The target is an HTH gntR-type domain-containing protein from the Terrabacteria group.

Target sequence: MFDDRSPIYQQIADQIKAEILRGTLHADEQVMSTNQYAAFYRINPATAAKGFALLIEEGVLYKKRGIGMFVSQDARQRLRERRQELFYVEVVDAMVAEARMIGIPLGEIIDRLRRAEGEQPR

Starting nanobody, numbered sequentially rather than by an antibody scheme: EVQLVESGGRLVRTGGSLRLSCAASGSVSSISDVGWFRQAPGKEREVVALIRWSDGDTWHADFVKGRFTISRDNAKNTVYLQMNSLKPEDTAVYYCAAPRPFSAKIYWGQGTQVTVSS

A model of the two together, with the target as the first chain:
């Protein structure tokens, strides 16, 4: 469930984002409360609360006073857009830099991408 | 939607053994954890054991350690609770439950009655 590479509360937040991106946790759906989560998974309630609080601060979740927390209507779109903005810097540019460092011609990379384009799944 | 169906509850004598089954159907790919809970007359529902579907990692409450074992059969989408050395205190309705990850929605079965006689 959790590893020791990052704080537990960050891992909780990241897992919720993943479920939203995957489409298994839907817009306006009520999410598990911090008490429900802690009781079911036997985790510190304060740690769970911190993870959910991050998502509220980021606008991924919203809170209805006295009722609970819900997935924001635009959460999936916002998460996709944020991930797309970082993709070129963190993935593509890093790949290009590595290819230059180890002597892979960029033409070979372009050829591989062209093959992937023709075989793109639905 | 996920449907959970418990079976195997019956009357047994003190010291006896019993195995409960929880068959999952429907959108089972959306659940990752399954648990057994029980509710004795006049008491709150309490967790007995949990199992993670993907790797079989288990947890058991202290009051059943050494006596109860949760297990799974991925091919049948079924979770089991092996109950040994049964005591009258184990008399309860046993429920299978599966939360959707991070959703407030928890899928519950209908329950199966276990009765342990003196």

All structures and binding effects described here are computed predictions, and none has been measured.

## Variant 1: D33E and R52Y

With D33E in CDR1 and R52Y in CDR2, the modelled interaction gets weaker. In the starting nanobody, Asp33 hydrogen bonds to target Tyr41 and Arg52 rests against target Met1. A longer acid might misplace that hydrogen bond, but the variant has no reliable pose, so either substitution could be responsible. The starting sequence remains the working design.

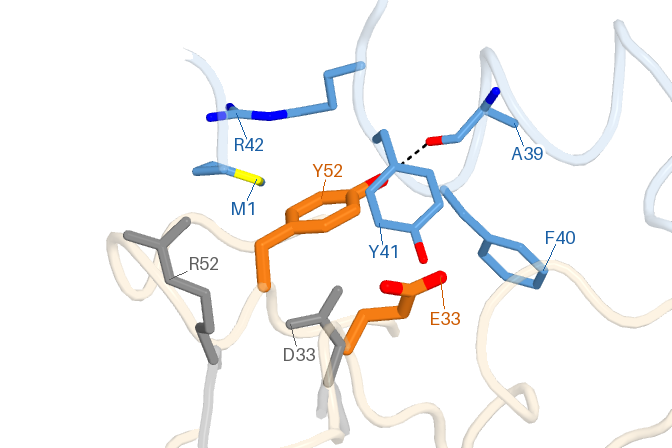
D33E and R52Y, with old side chains in gray, new ones in orange, and target Met1, Ala39, Phe40, Tyr41 and Arg42 in blue. These views use one predicted model apiece and draw its polar contacts as dashes; some don't hold up in repeat predictions, and the text doesn't count them.

## Variant 2: P99L and P101A

Replacing two CDR3 prolines through P99L and P101A leaves the modelled interaction about the same. Leu99 keeps the contact with target Phe40 and adds Tyr41, while Ala101 gives up target Glu19 and only grazes Tyr41. The pose shifts, gaining a salt bridge from binder Asp57 to target Arg42 but losing the hydrogen bond from binder Asp33 to target Tyr41. Gains and losses seem to cancel, and the pair is not kept.

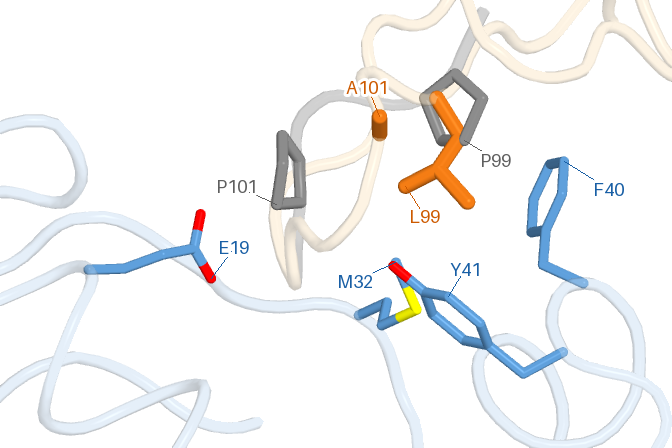
P99L and P101A beside target Glu19, Met32, Phe40 and Tyr41.

## Variant 3: P99R and S103R

P99R with S103R weakens the modelled interaction, and both are dropped. Binder Pro99 normally lies against target Phe40, and binder Ser103 hydrogen bonds to target Glu29. Two long, charged side chains may be hard to fit where compact ones sat, though the variant cannot be placed well enough to tell.

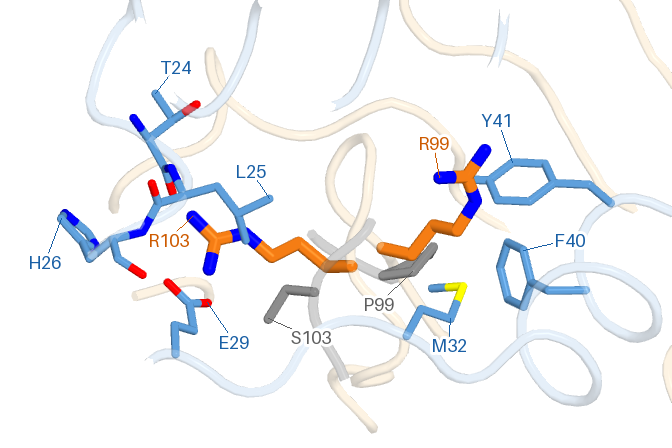
P99R and S103R laid onto the earlier pose, near target residues including Glu29, Met32, Phe40 and Tyr41.

## Variant 4: L50R and A97F

The modelled interaction is weaker with L50R and A97F, so neither stays. In the working design, Leu50 in CDR2 contacts target Phe40, and Ala97 at the base of CDR3 just reaches the same ring. No dependable pose emerges. Putting a charge against this hydrophobic ring could be costly, as could crowding it with another phenylalanine.

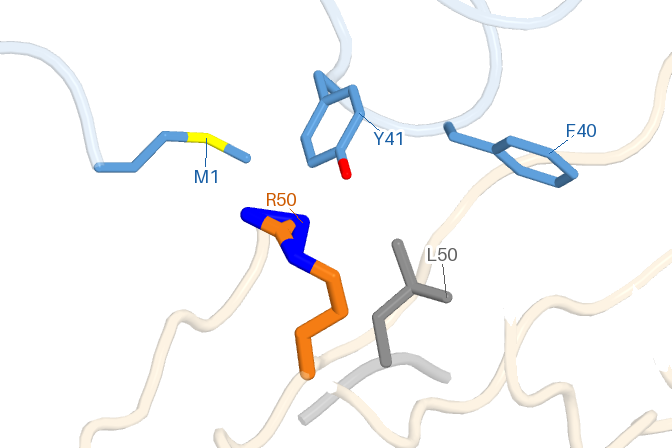
L50R with target Met1, Phe40 and Tyr41.

## Variant 5: R52N and A104V

Combining R52N with A104V gives a weaker modelled interaction. Binder Arg52 touches target Met1, while binder Ala104 sits against target Gln30 and shares a backbone hydrogen bond with it. A branched valine might disturb that close approach, but the new pose is too uncertain to show it. The working design is unchanged.

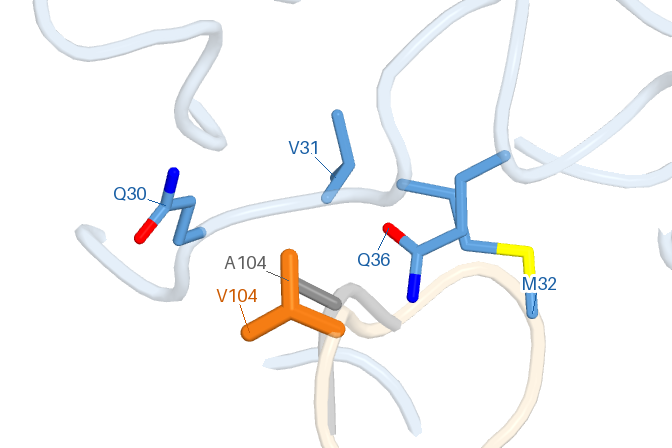
A104V with target Gln30, Val31, Met32 and Gln36.

## Variant 6: S103G

On its own, S103G makes little difference to the modelled interaction and is not adopted. Removing the hydroxyl removes its hydrogen bond to target Glu29, and in a shifted pose the glycine backbone bonds to target Tyr41. Binder Arg100 also loses its salt bridge to Glu29, while binder Phe37 and Leu50 pick up target Gln36 and Ala39. The contacts with target Glu29 therefore look replaceable.

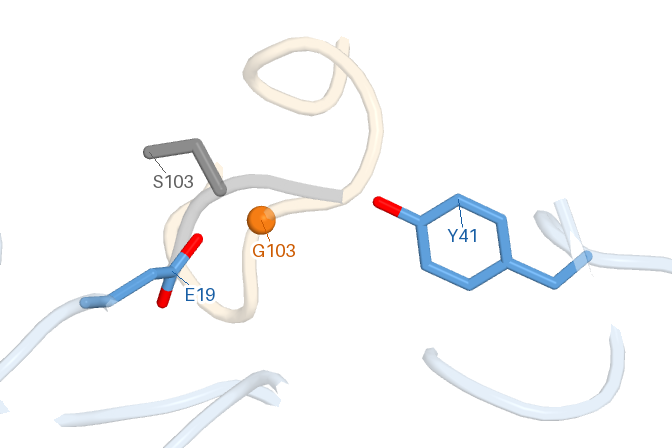
S103G near target Glu19 and Tyr41, with the old binder laid onto the new pose.

## Variant 7: D33Q and R52K

With D33Q and R52K, the modelled interaction gets stronger, and this becomes the working design. Where Asp33 bonded to target Tyr41, Gln33 lies against target Phe40 and hydrogen bonds to its backbone. Lys52 gives up target Met1 without finding a steady partner, and binder Ile106 joins in around target Phe40.

Glutamine is longer than aspartate and can donate a hydrogen bond as well as accept one, which may suit this stretch of backbone. The two substitutions arrive together, however, so neither can take the credit alone.

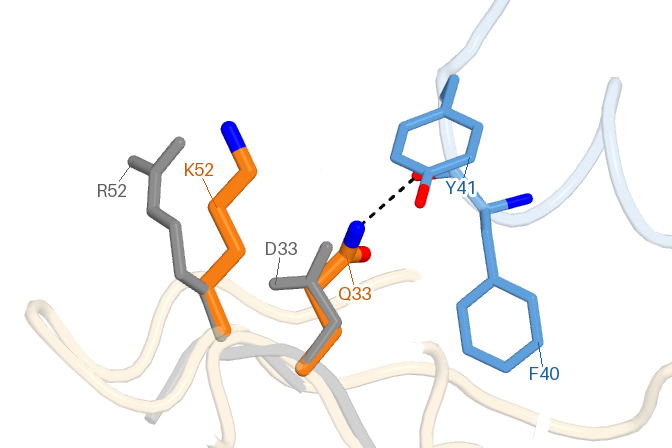
D33Q and R52K near target Phe40 and Tyr41, with the old binder laid onto the new pose.

## Variant 8: Q33E and V34I

Q33E plus V34I makes the modelled interaction much weaker, and the pair is discarded. Binder Gln33 bonds to the backbone of target Phe40, a residue that binder Val34 only brushes. Glutamate lacks the amide donor, and isoleucine adds bulk that could shift CDR1. Without a trustworthy pose, these effects cannot be separated.

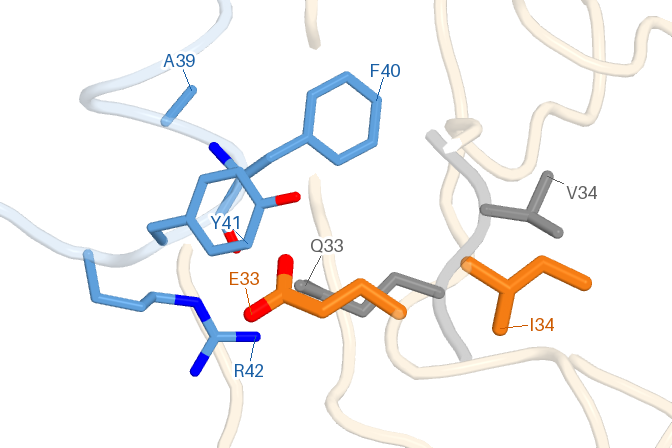
Q33E and V34I with target Ala39, Phe40, Tyr41 and Arg42.

## Variant 9: G35T and S103E

When G35T and S103E are combined, the modelled interaction weakens sharply. Ser103 in the working design now hydrogen bonds to target Glu19 and, through its backbone, to target Tyr41. A glutamate there would plausibly be repelled by Glu19, while Thr35 adds a side chain close to target Phe40. Both explanations are inferences, since the variant has no convincing pose. Neither substitution is kept.

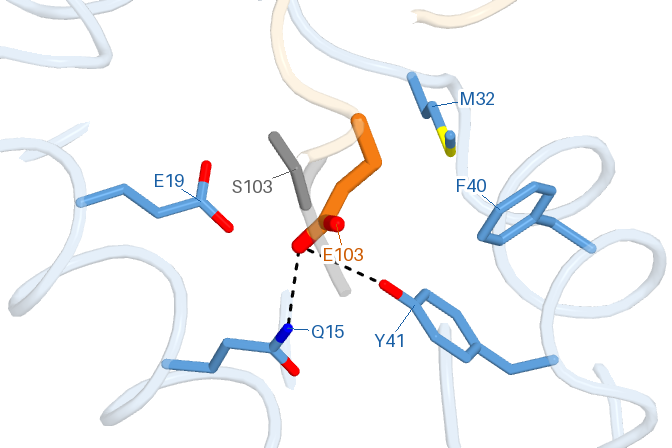
S103E with target Gln15, Glu19, Met32, Phe40 and Tyr41.

## Variant 10: T58N and F102H

The modelled interaction holds roughly steady with T58N and F102H, so the working design stands. Binder position 58 goes from no lasting contact to a faint one with target Arg42. His102 touches target Met1 as Phe102 did, but lacks its backbone hydrogen bonds to target Gln15 and Tyr41. The contacts do not explain why that loss costs so little.

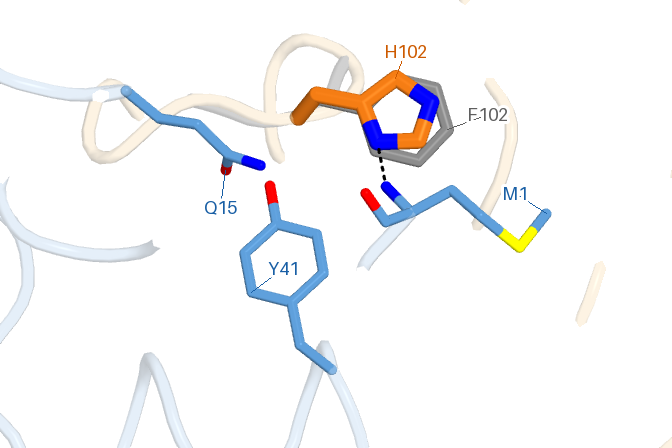
F102H with target Met1, Gln15 and Tyr41.

## Variant 11: W59V and F102G

W59V together with F102G strengthens the modelled interaction, and both are carried forward. Val59 hardly reaches target Arg42, which Trp59 lay against. Gly102 lets go of target Met1 and Gln15 but keeps the backbone hydrogen bond to Tyr41, and binder Arg100 gains a salt bridge to target Glu19.

The two large rings apparently contribute less than their contacts suggest. Glycine may let CDR3 turn more comfortably, or valine may relieve crowding near target Arg42.

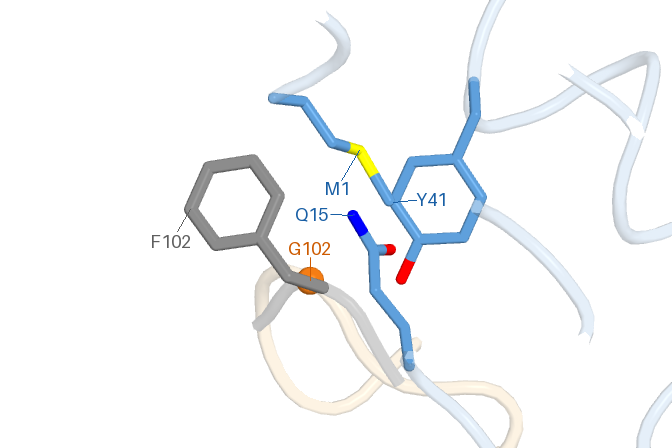
F102G with target Met1, Gln15 and Tyr41.

## Variant 12: V34L and A104M

The pair V34L and A104M yields a weaker modelled interaction and is set aside. Binder Ala104 now sits among target Ile16, Val31 and Tyr37, with backbone hydrogen bonds to target Glu19 and Met32. Met104 keeps all of this and adds packing against target Met32 and Phe52, while Leu34 loses a marginal contact with target Phe40.

Nearby, though, binder Arg100 loses its bonds to target Glu19 and Thr24, and binder Gly102 loses its bond to target Tyr41. Filling the hydrophobic patch more fully may displace the rest of the loop, although Leu34 could also contribute.

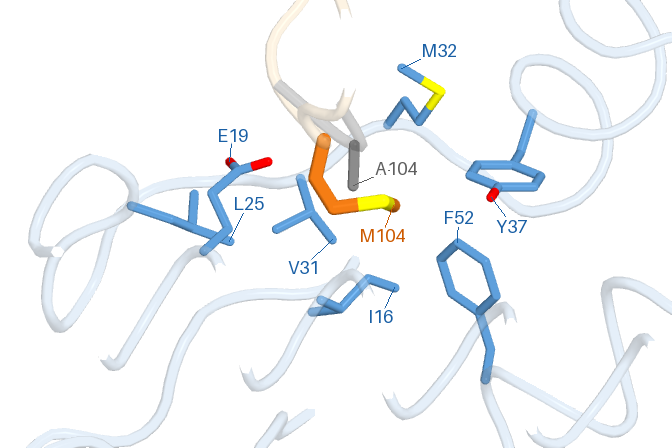
A104M among target Ile16, Glu19, Leu25, Val31, Met32, Tyr37 and Phe52.

## Variant 13: Q33E

Q33E alone leaves the modelled interaction essentially level, and Gln33 is retained. Glu33 still lies against target Phe40 but swaps the backbone hydrogen bond for a salt bridge to target Arg42. Binder Asp57 loses its own bridge to that arginine, so this looks like an exchange of partners. Because glutamate is tolerated here, the large loss in variant 8 may reflect V34I, the combination or the earlier background.

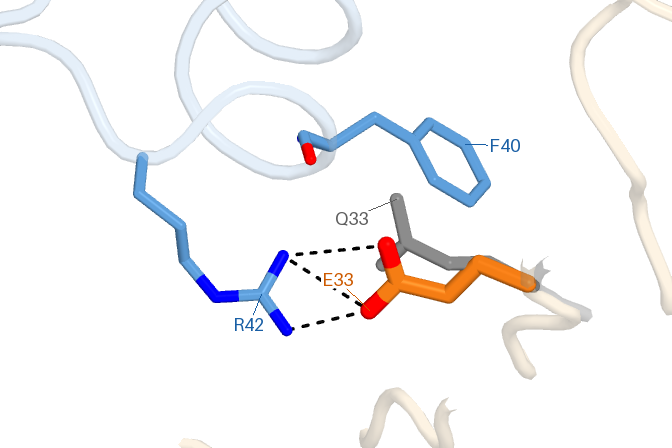
Q33E with target Phe40 and Arg42.

## Variant 14: L50Y and R100F

With L50Y and R100F, the modelled interaction becomes far weaker, and both are rejected. Tyr50 gains a hydrogen bond to the backbone of target Ala39 and a contact with Arg42, but loses leucine's contact with target Phe40. Phe100 merely skims target Tyr41, whereas Arg100 made a salt bridge to target Glu19 and hydrogen bonds to Thr24 and Tyr41. Binder Gly102 loses its bond to Tyr41 too. The new contacts probably cannot repay those losses.

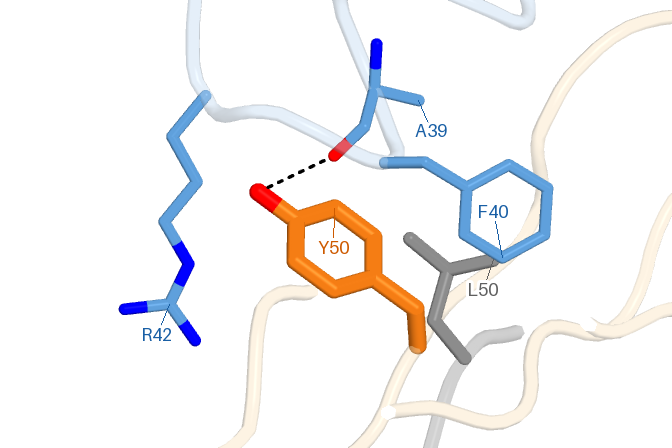
L50Y with target Ala39, Phe40 and Arg42.

## Variant 15: A97P

The single substitution A97P makes the modelled interaction stronger and joins the working design. Ala97 only grazed target Phe40, and Pro97 has no consistent target contact, so the effect appears indirect. Proline restricts the backbone and may set the base of CDR3 in a useful orientation.

The gains appear in the binder's framework: Glu44 hydrogen bonds to target Ser33, the Arg45 backbone bonds to target Gln36, and Val47 meets target Ala39. Some contacts go, including the salt bridge from binder Arg100 to target Glu19, which suggests that bridge is dispensable.

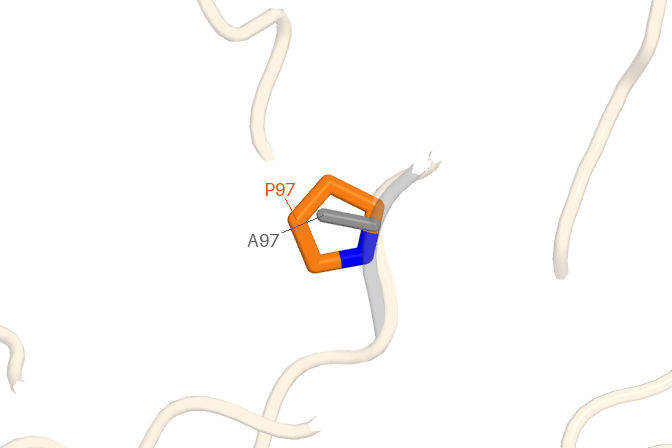
A97P, with the old binder laid onto the new pose and no target residue close enough to draw.

## Variant 16: D57K and S103I

D57K paired with S103I greatly weakens the modelled interaction, and neither is kept. Binder Asp57 forms a salt bridge with target Arg42, so lysine would bring like charges together. Isoleucine at binder position 103 adds bulk and removes the hydroxyl that bonds to target Glu19. Either could hurt, but there is no reliable pose to decide between them.

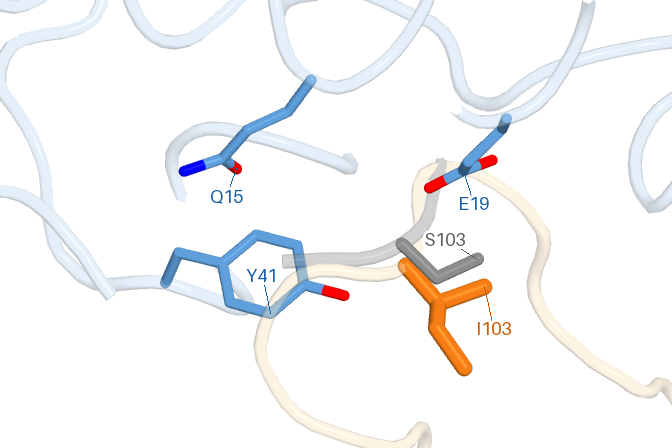
S103I with target Gln15, Glu19 and Tyr41.

## Variant 17: V59W and G102F

Restoring two starting residues through V59W and G102F leaves the modelled interaction much weaker. In the working design, Val59 now rests against target Arg42, and the Gly102 backbone bonds to target Tyr37 and Tyr41. The variant cannot be placed with confidence, perhaps because this arrangement lacks room for one or both rings. That agrees with variant 11, and the smaller residues stay.

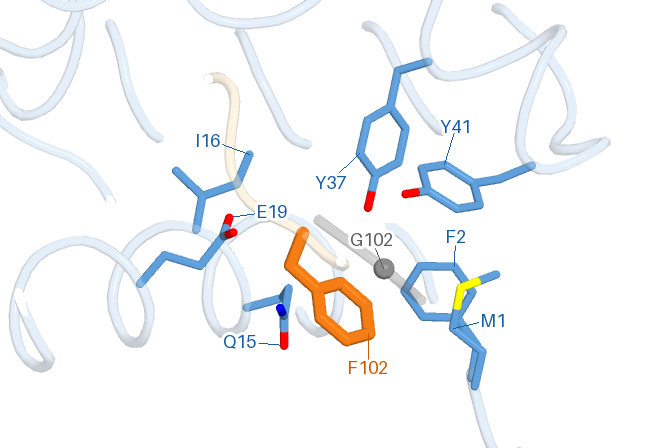
G102F laid onto the earlier pose, near target residues including Met1, Gln15, Tyr37 and Tyr41.

## The final design and what the target wants

The best design is variant 15, which carries D33Q, R52K, W59V, A97P and F102G. Its modelled interaction is much stronger than that of the starting nanobody, although confidence in the predicted interface is only moderate.

Final sequence: EVQLVESGGRLVRTGGSLRLSCAASGSVSSISQVGWFRQAPGKEREVVALIKWSDGDTVHADFVKGRFTISRDNAKNTVYLQMNSLKPEDTAVYYCPAPRPGSAKIYWGQGTQVTVSS

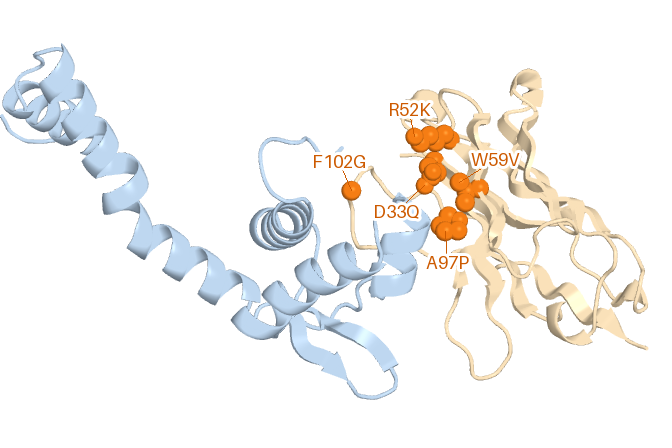
The final complex, with the target in pale blue, the binder in pale orange and side chains that differ from the start as orange spheres.

The predictions favor a binder that surrounds target Phe40 with mostly nonpolar surface, supplied here by Phe37, Leu50 and Pro99. Binder Gln33 adds packing and a hydrogen bond to the target backbone, though glutamate does about as well in one background. Near target Arg42, the favored design has an acid at position 57 and a modest side chain at 59.

In CDR3, the predictions favor proline at 97, the only gain traced to a single substitution, and small residues at 102 to 104. The backbone of Gly102, Ser103 and Ala104 hydrogen bonds to target Tyr37, Tyr41, Glu19 and Met32, and the Arg100 backbone also engages target Tyr41. The serine hydroxyl meets target Glu19, while the alanine methyl fits against target Ile16, Val31 and Tyr37.

The predictions argue against bulky side chains at binder positions 102 to 104, a positive charge at 57, larger residues at 34 and 35, and replacing Leu50 or Arg100. Those warnings all come from paired substitutions, so each is provisional for the individual position.